Editing a nanobody against a Nocardia TetR family regulator

The target was a TetR family transcriptional regulator from Nocardia, and the sequence used may represent only one domain of it. The site was a largely helical surface with an adjoining loop, mixing charged and hydrophobic side chains. All structures were computed, as was every judgment that an edit strengthened, weakened or maintained binding; nothing was measured.

Target sequence: MRGNDSGSDPKSVMRLGFELAIVLLDATEAVATQALERLEVAAGDWARDGVPIDTVQHAIHRGVKVSLDRIDPTGERGCADRAFLVDMLDLLTSTVSRAYVAAIQDP

Starting nanobody sequence: EVQLQASGGGLVQAGGSLRLSCAASGSDLLTLSMAWYRQSPGKERELVAKSFLFRPSYADSVKGRFTISNDAAKNTVDLQMNSLKPEDTAVYYCNANARVYRRGSAYTENVWGQGTQVTVSS

This is the structural model for those sequences.
């Protein structure tokens, strides 16, 4: 039994990316930091388990797209929330990339 | 190992403008927040403006006059200060909370830059 089976399959990766995008819209700094720490740990495990990095990056992009589609464009915060999610894509993908590089350097 | 480099301070007349800039450097880091604080002699350091995950917030005393902007890819934050008043005179400090990555691990580090003096004359 693998130690993190629920975190290594493609559906679990997609769910985490989606949940992070939604959680980070309204997160406090402490909650956001914890969420990013969990992503970093998971990405390290995915790298060591041989999960291709593009599988993870596709999941993050799909999660952000779903979140963008849920934003009410007529709401007061609509434009601000869209811009935030695009910037969040940069942060999430960068977090995964750095975790993958770190795991390769320290197998 | 994370370092912040602040610049842009100086002397300006009331009603004038200044732009402060702060860059975070260090290998394998991502910033979560970058902020500007200020401190006048005999007073405590106070938060002026903060960009947390690209969302700006401001102290009431500077709203409408100051604008924070950041570039997460470059790990920089700028503070555009307009309509300056003598009460804005202070040493300004940048601060960052950053994730630092090392050999399969990561940690959050809070870092302060050296201060830059802003003086607003009457």
């Amino acid at each position: 039994m693998r130690g993190n089976d629920s975190g290594s399959d493609p559906k679990s990766v997609m769910r985490l990316g989606f949940e992070l995008a939604i959680v980070l819209l309204d997160a406090t700094e402490a909650v956001a930091t914890q969420a990013l720490e969990r992503l970093e740990v998971a990405a390290g495990d995915w790298a060591r388990d041989g999960v291709p990095i593009d599988t993870v990056q596709h999941a993050i992009h799909r999660g952000v797209k779903v979140s963008l589609d849920r934003i009410d464009p007529t709401g007061e915060r609509g434009c601000a929330d869209r811009a935030f999610l695009v910037d969040m894509l940069d942060l999430l993908t960068s977090t995964v990339s750095r975790a993958y590089v770190a795991a390769i350097q320290d197998p | 190992e994370v370092q912040l480099q602040a610049s842009g301070g100086g002397l300006v007349q009331a009603g004038g403008s200044l732009r402060l800039s702060c860059a975070a450097s260090g290998s394998d880091l991502l910033t979560l927040s970058m902020a500007w604080y200020r401190q006048s002699p005999g007073k405590e350091r106070e938060l002026v403006a903060k960009s947390f995950l690209f969302r700006p917030s401001y102290a009431d005393s500077v709203k409408g006059r100051f604008t924070i902007s950041n570039d997460a890819a470059k790990n920089t934050v700028d503070l555009q200060m307009n309509s300056l008043k003598p009460e804005d005179t202070a040493v300004y400090y940048c601060n960052a909370n950053a994730r630092v990555y090392r050999r399969g691990s990561a940690y959050t580090e809070n870092v302060w830059g050296q201060g830059t003096q802003v003086t607003v004359s009457s």

Residues are numbered sequentially along each chain, not by an antibody scheme. In the starting model, the binder's CDR1 reached target T33, S94 and R98, its CDR2 spanned the surface from target E29 to F84 and D87, and its CDR3 lay against target E37, E40 and R98. Each trial edited the best design so far, termed the baseline, and was compared with it.

Trial 1 changed L to F at position 53 in CDR2 and R to Y at position 99 in CDR3, and the variant ranked lower. L53 had rested on target F84 and M88, while R99 formed salt bridges with target E37 and E40. No reliable binding pose emerged, so either the added bulk or the lost charge could have been responsible.

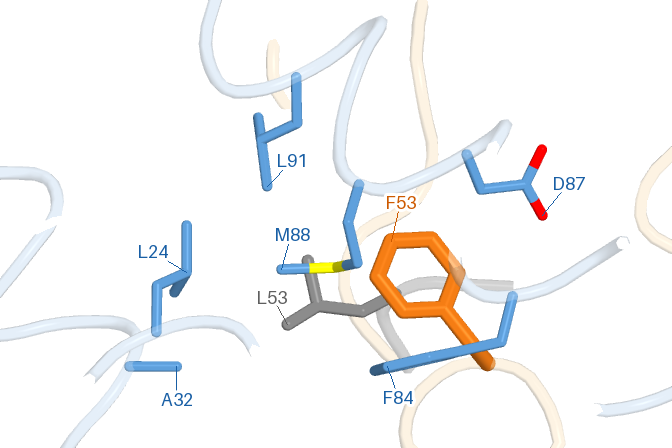
The L to F edit at position 53 near target F84, M88 and L91, with the old side chain gray, the new one orange and target residues blue. Dashes in these pictures mark polar contacts in a single prediction; the description keeps to bonds found in a majority of the models.

Trial 2, with K to H at position 50 in CDR2 and G to Y at position 104 in CDR3, was disfavored by the calculation. K50 had formed a salt bridge with target E29, and G104 a backbone hydrogen bond with target A102. Histidine is shorter than lysine and usually uncharged, and tyrosine restricts the backbone more than glycine. Either may explain why the variant could not be placed confidently.

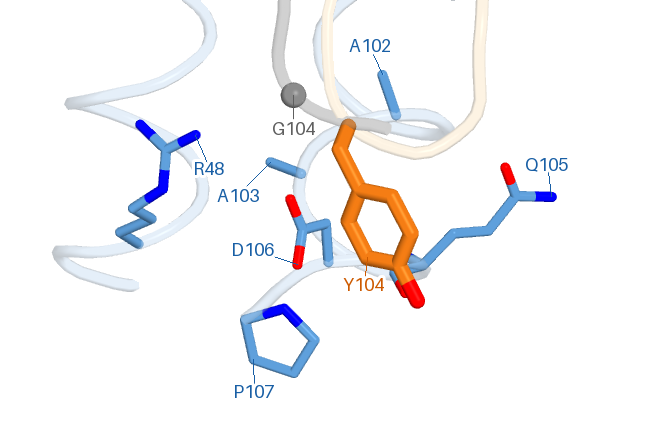
The G to Y edit at position 104, laid onto the baseline pose near target A102, A103 and Q105.

In trial 3, T to G at position 108 in CDR3 left the ranking essentially unchanged. The threonine had only grazed target T33 and E37, and glycine made no lasting contact, so little seemed to be lost. The edit was not kept.

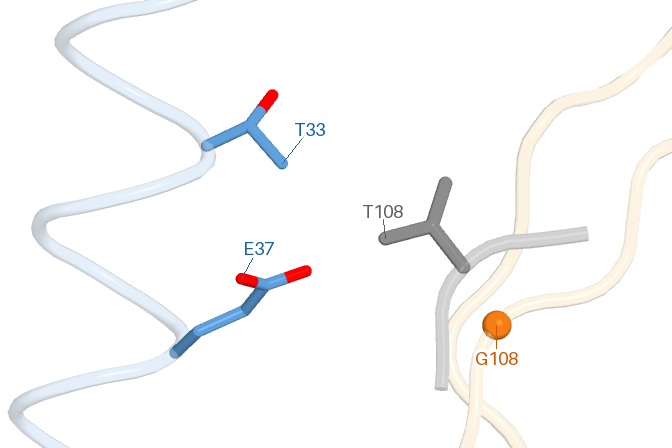
The T to G edit at position 108 with target T33 and E37.

Trial 4 combined F to R at position 52 in CDR2 with N to Y at position 97 in CDR3, and it underperformed in silico. F52 had covered target T28, E29 and A32, and N97 had hydrogen-bonded to that same glutamate. The pose became uncertain, possibly because a charged chain replaced a packing ring or because tyrosine crowded the area.

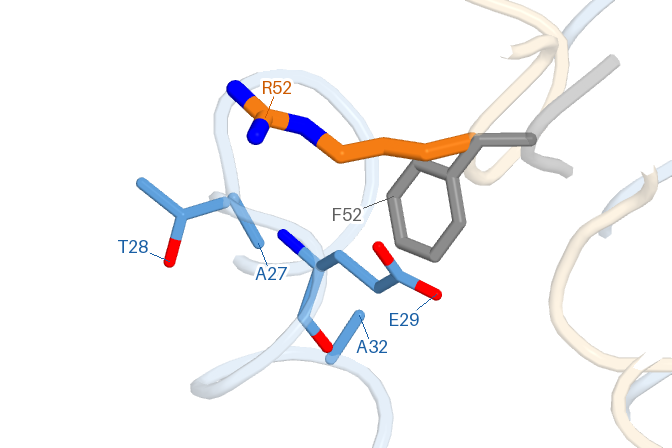
The F to R edit at position 52 with target T28, E29 and A32.

Trial 5 paired F to L at position 52 with G to Y at position 104 and scored below the baseline. Leucine remained hydrophobic but offered less surface to target T28, E29 and A32, while tyrosine may have disturbed the backbone bond to target A102. Without a dependable pose, neither explanation could be preferred.

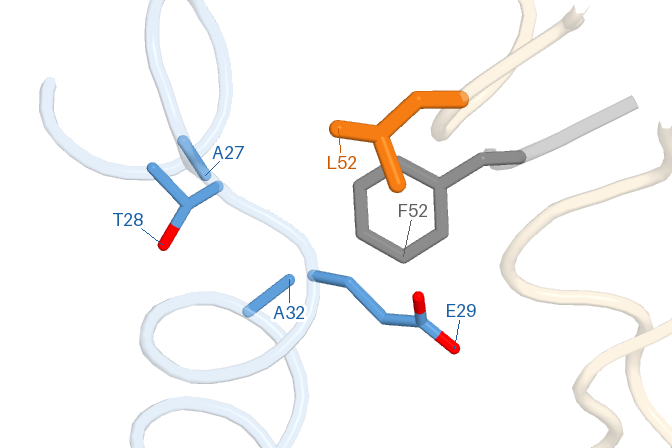
The F to L edit at position 52 near target T28, E29 and A32.

In trial 6, F to Q at position 54 in CDR2 was favored by the calculation. The phenyl ring had lain against target D87, whereas glutamine hydrogen-bonded to it and packed against both it and target A83. A polar partner probably suited the carboxylate better. Binder F52 also gained contact with target F84, and binder L53 with target D87. Binder R99 and Y101 lost their polar bonds to target E40, which binder A106 now touched, and binder L30 left target T95. This variant became the baseline.

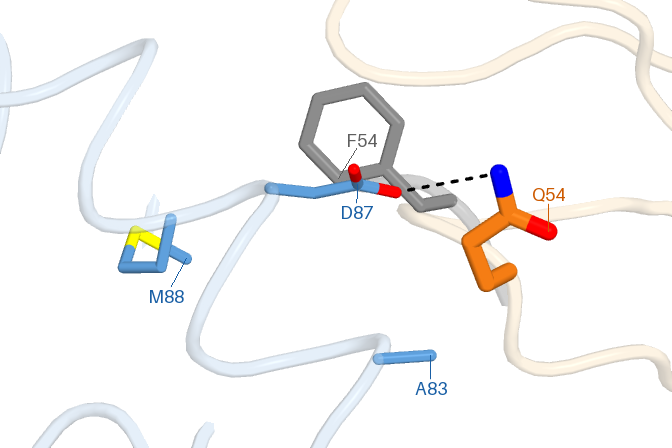
The F to Q edit at position 54 with target A83, D87 and M88.

Trial 7 introduced D to W at position 28 in CDR1 and R to Y at position 99, and the design ranked lower. In the new baseline, D28 made a backbone hydrogen bond to target R98, and R99 leaned on target L36. The aromatic replacements may have fitted poorly, but the model was too uncertain to show how.

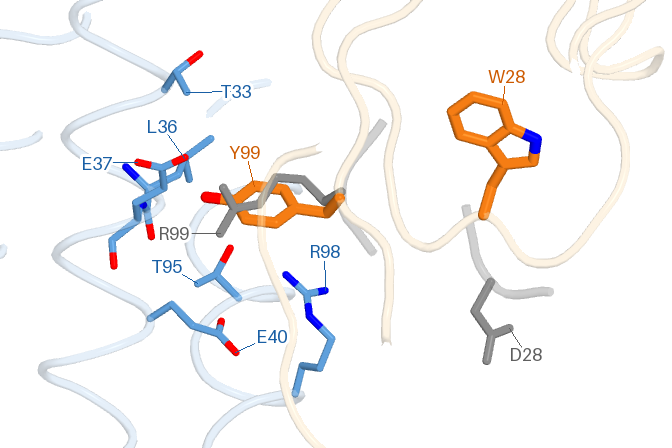
The D to W edit at position 28 and R to Y edit at position 99, with target L36, E37, E40 and R98.

Trial 8, with F to L at position 52 and L to W at position 53, scored far below the baseline. Both original residues had touched target F84, and L53 also met target D87, M88 and L91. No credible pose remained. Shrinking one side chain while enlarging its neighbor plausibly spoiled the fit to this largely hydrophobic patch.

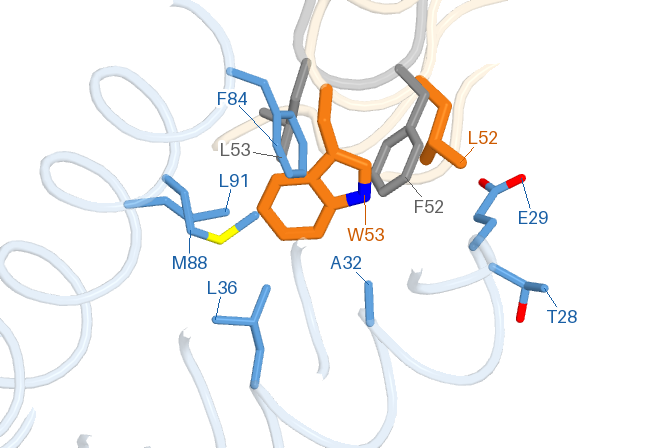
The F to L edit at position 52 and L to W edit at position 53, with target A32, F84, M88 and L91.

Trial 9 changed R to T at position 55 in CDR2 and Y to F at position 101 in CDR3, and it was strongly disfavored. R55 had hydrogen-bonded to the backbone of target L25, formed a salt bridge with target D81 and lain against target F84. Y101 had rested on target R98. Threonine lacks arginine's reach and charge, whereas phenylalanine keeps the ring, so the arginine seemed the likelier loss, although no trustworthy pose was available to check this.

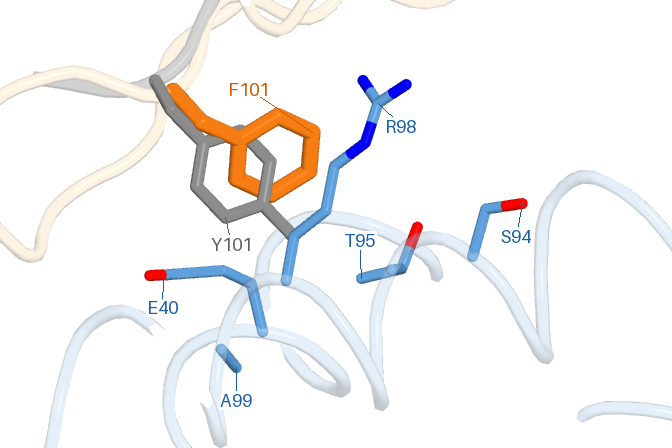
The Y to F edit at position 101 near target E40, T95 and R98.

Trial 10, carrying L to Q at position 30 in CDR1 and N to A at position 97, outperformed the baseline in silico. L30 had packed against target L91, S94 and R98; glutamine kept the L91 contact and hydrogen-bonded to S94. Alanine gave up the asparagine's bond to target E29, and binder Q54 lost its packing against target D87. An amide may suit this partly polar surface, but the gain could not be assigned to either edit. Both were carried forward.

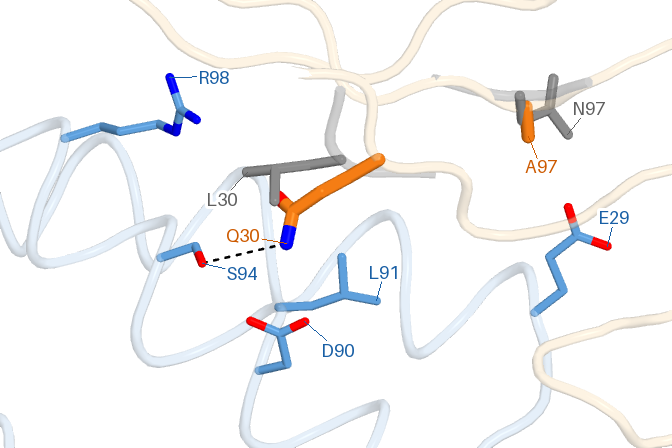
The L to Q edit at position 30 and N to A edit at position 97, with target E29, L91, S94 and R98.

Trial 11 changed Q to S at position 54 and S to R at position 105 in CDR3, and the result ranked higher. Serine preserved the hydrogen bond to target D87, packed against target A83 and added hydrogen bonds to the backbone of target A83 and F84. Position 105 only brushed target E40, before and after. The contacts pointed to a small hydroxyl fitting close to the helix, though the arginine's charge may also have helped. Both edits entered the baseline.

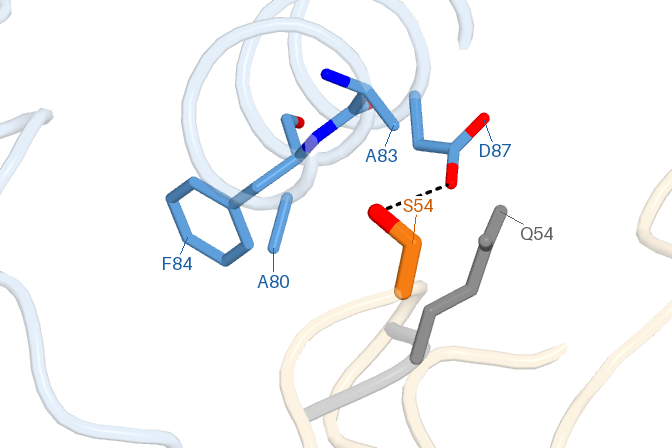
The Q to S edit at position 54 with target A83, F84 and D87.

Trial 12, with S to I at position 33 in CDR1 and F to P at position 52, ranked far lower. S33 had hydrogen-bonded to target E29, which an isoleucine side chain cannot do. Proline removed the aromatic ring spanning target T28, E29, A32 and F84 and would constrain the loop. Either could account for the lack of a convincing pose.

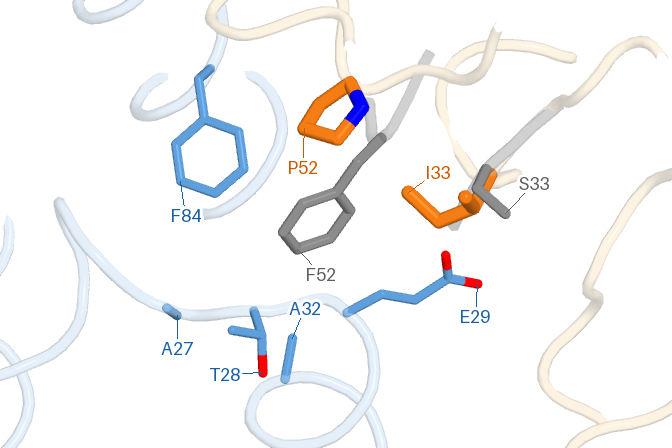
The S to I edit at position 33 and F to P edit at position 52, laid onto the baseline pose near target T28, E29 and F84.

Trial 13 made R to G at position 102 and T to G at position 108, both in CDR3, and greatly underperformed in silico. R102 had no persistent contact, and T108 only skimmed target T33. The binder shifted, bringing G102 into slight contact with target L25. Lost contacts did not explain the result; the paired glycines may have made the loop too flexible.

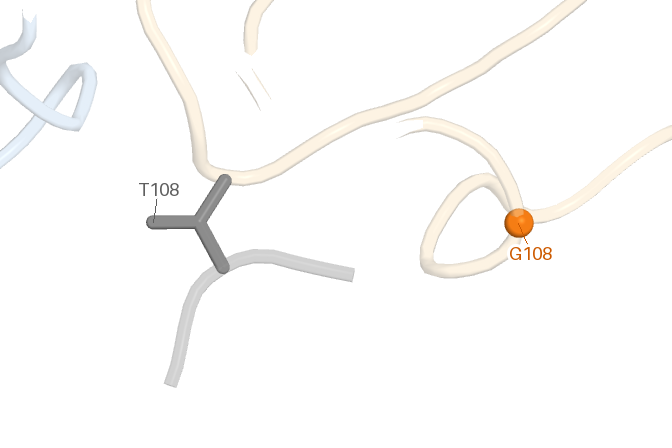
The T to G edit at position 108, with the old binder laid onto the new pose and no target residue close enough to draw.

In trial 14, L to M at position 29 in CDR1 and R to G at position 102 scored about level with the baseline. Neither position held a stable contact before or after. Binder Q30 gained a hydrogen bond to target D90 without evident benefit, and the baseline was retained.

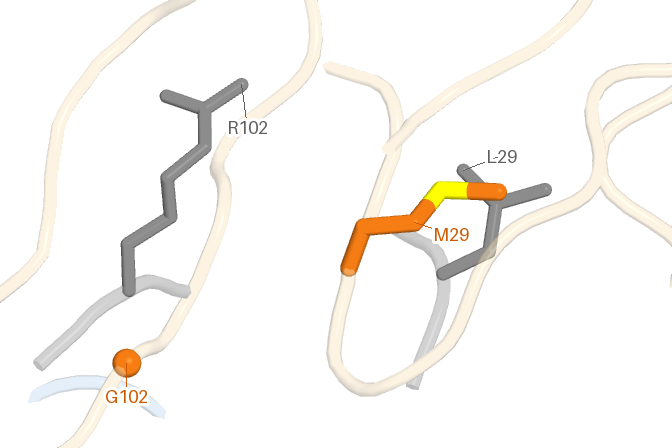
The L to M edit at position 29 and R to G edit at position 102, with no target residue close enough to draw.

Trial 15 tested R to G at position 102 alone, and the calculation showed no clear preference. Again the position made no regular contact, and binder Q30 bonded to target D90. Each glycine of trial 13 had now been tolerated separately, albeit on different baselines, suggesting that the combination caused that decline. The edit was set aside.

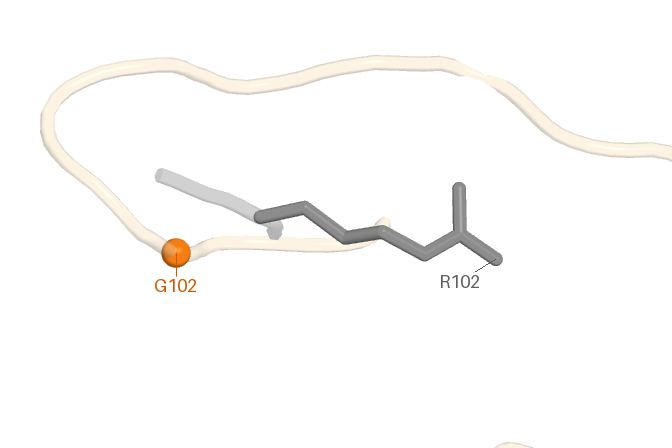
The R to G edit at position 102, with no target residue in drawing range.

Trial 16 changed R to K at position 99 and Y to L at position 101, and it scored well below the baseline. R99 had packed against target L36 and Y101 against target R98. The variant had no well-supported pose despite retaining its charge, hinting that the flat guanidinium group, the aromatic ring or both mattered.

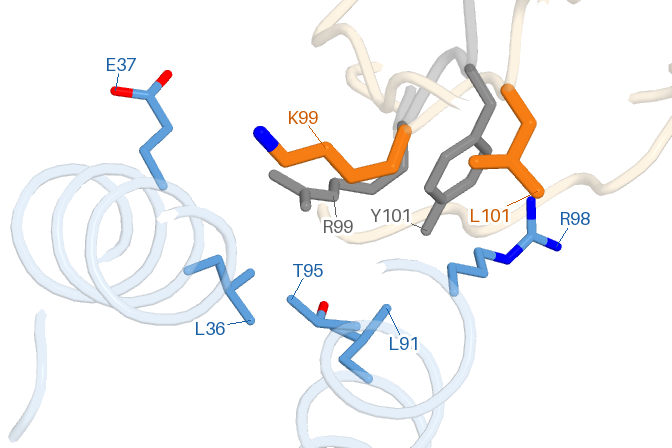
The R to K edit at position 99 and Y to L edit at position 101, laid onto the baseline pose near target L36 and R98.

Trial 17, combining F to L at position 52 with R to G at position 55, was heavily disfavored, and its pose was unresolved. Both original residues had packed against target F84. Glycine removed an electrostatically unfavorable approach to target R77, but also the side chain that reached target L25 and D81. Any relief was apparently outweighed by the combined losses.

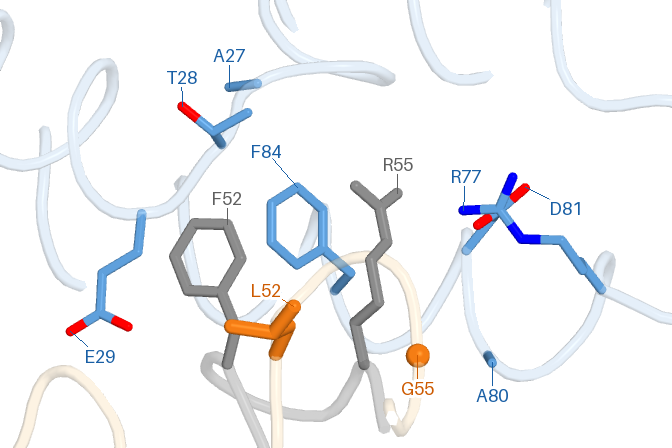
The F to L edit at position 52 and R to G edit at position 55, laid onto the baseline pose near target R77, D81 and F84.

Trial 18 introduced L to D at position 53 and R to F at position 99, and the design ranked much lower. Aspartate would bring a negative charge beside target D87 and among the hydrophobic target residues F84, M88 and L91, while phenylalanine replaced the arginine lying on target L36. The charge mismatch was a plausible cause, but the pose was indeterminate and the edits were not separated.

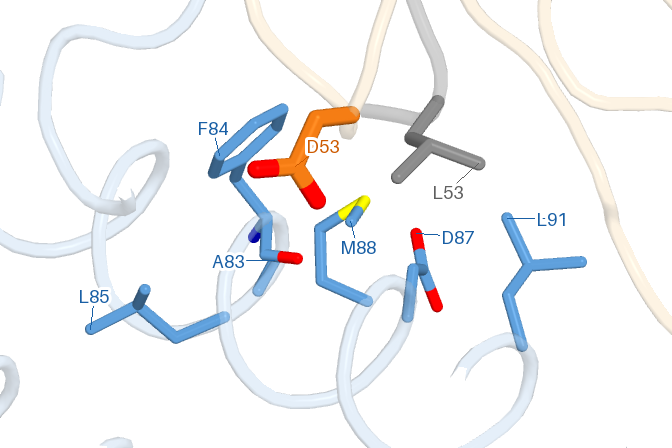
The L to D edit at position 53, laid onto the baseline pose near target F84, D87, M88 and L91.

In trial 19, L to V at position 32 in CDR1 ranked about the same as the baseline. Leucine had packed against target E29 and T33, whereas the shorter valine touched these and target L91 only lightly. Close packing here appeared dispensable, and the edit was not adopted.

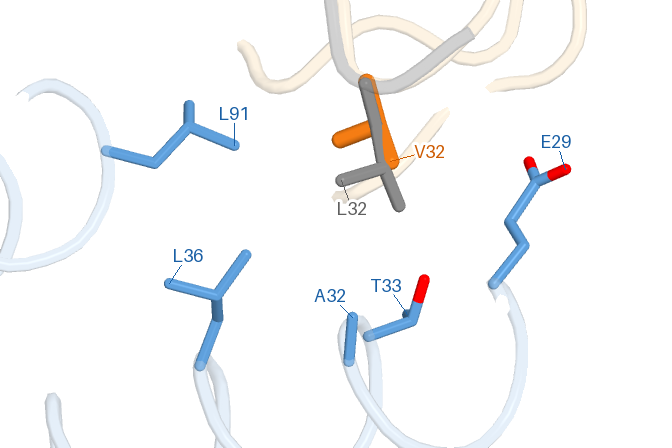
The L to V edit at position 32 with target E29, T33 and L91.

The best design overall came from trial 11. It carried L to Q at position 30, F to S at position 54, N to A at position 97 and S to R at position 105. It ranked far above the starting design, with a moderately confident predicted interface.

Final nanobody sequence: EVQLQASGGGLVQAGGSLRLSCAASGSDLQTLSMAWYRQSPGKERELVAKSFLSRPSYADSVKGRFTISNDAAKNTVDLQMNSLKPEDTAVYYCNAAARVYRRGRAYTENVWGQGTQVTVSS

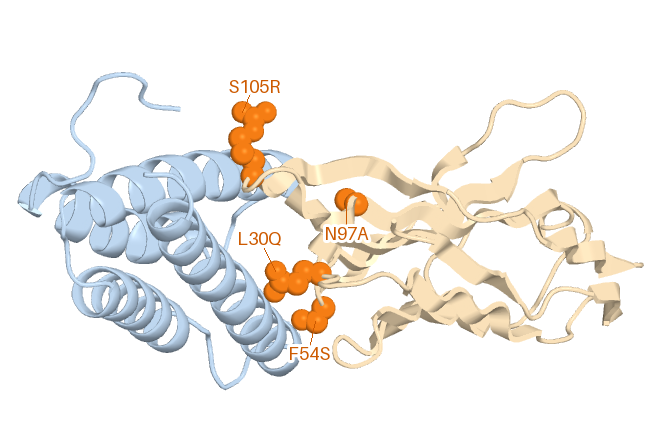
The final complex, with the target pale blue, the binder pale orange and side chains that differ from the start shown as orange spheres.

Taken together, the predictions favored an interface centered on the binder's CDR2: an aromatic ring at position 52 over target A32 and F84, leucine at 53 against target M88 and L91, and arginine at 55 reaching target D81 and the L25 backbone. They favored a polar hydrogen-bonding residue over phenylalanine at 54, beside target D87, and this was the only gain isolated by a single edit. The best design also held target E29 with binder S33 and K50, laid binder R99 and Y101 against target L36 and R98, and placed binder Q30 against target L91.

The predictions disfavored variants that reshaped or charged binder positions 52 and 53, shortened 55, replaced 99 or 101, put tyrosine at 104, or placed glycine at both 102 and 108. Since these edits came in pairs, their individual costs remained uncertain. The pattern they favored was to preserve the hydrophobic packing and give the target's nearby acidic residues polar or positively charged partners.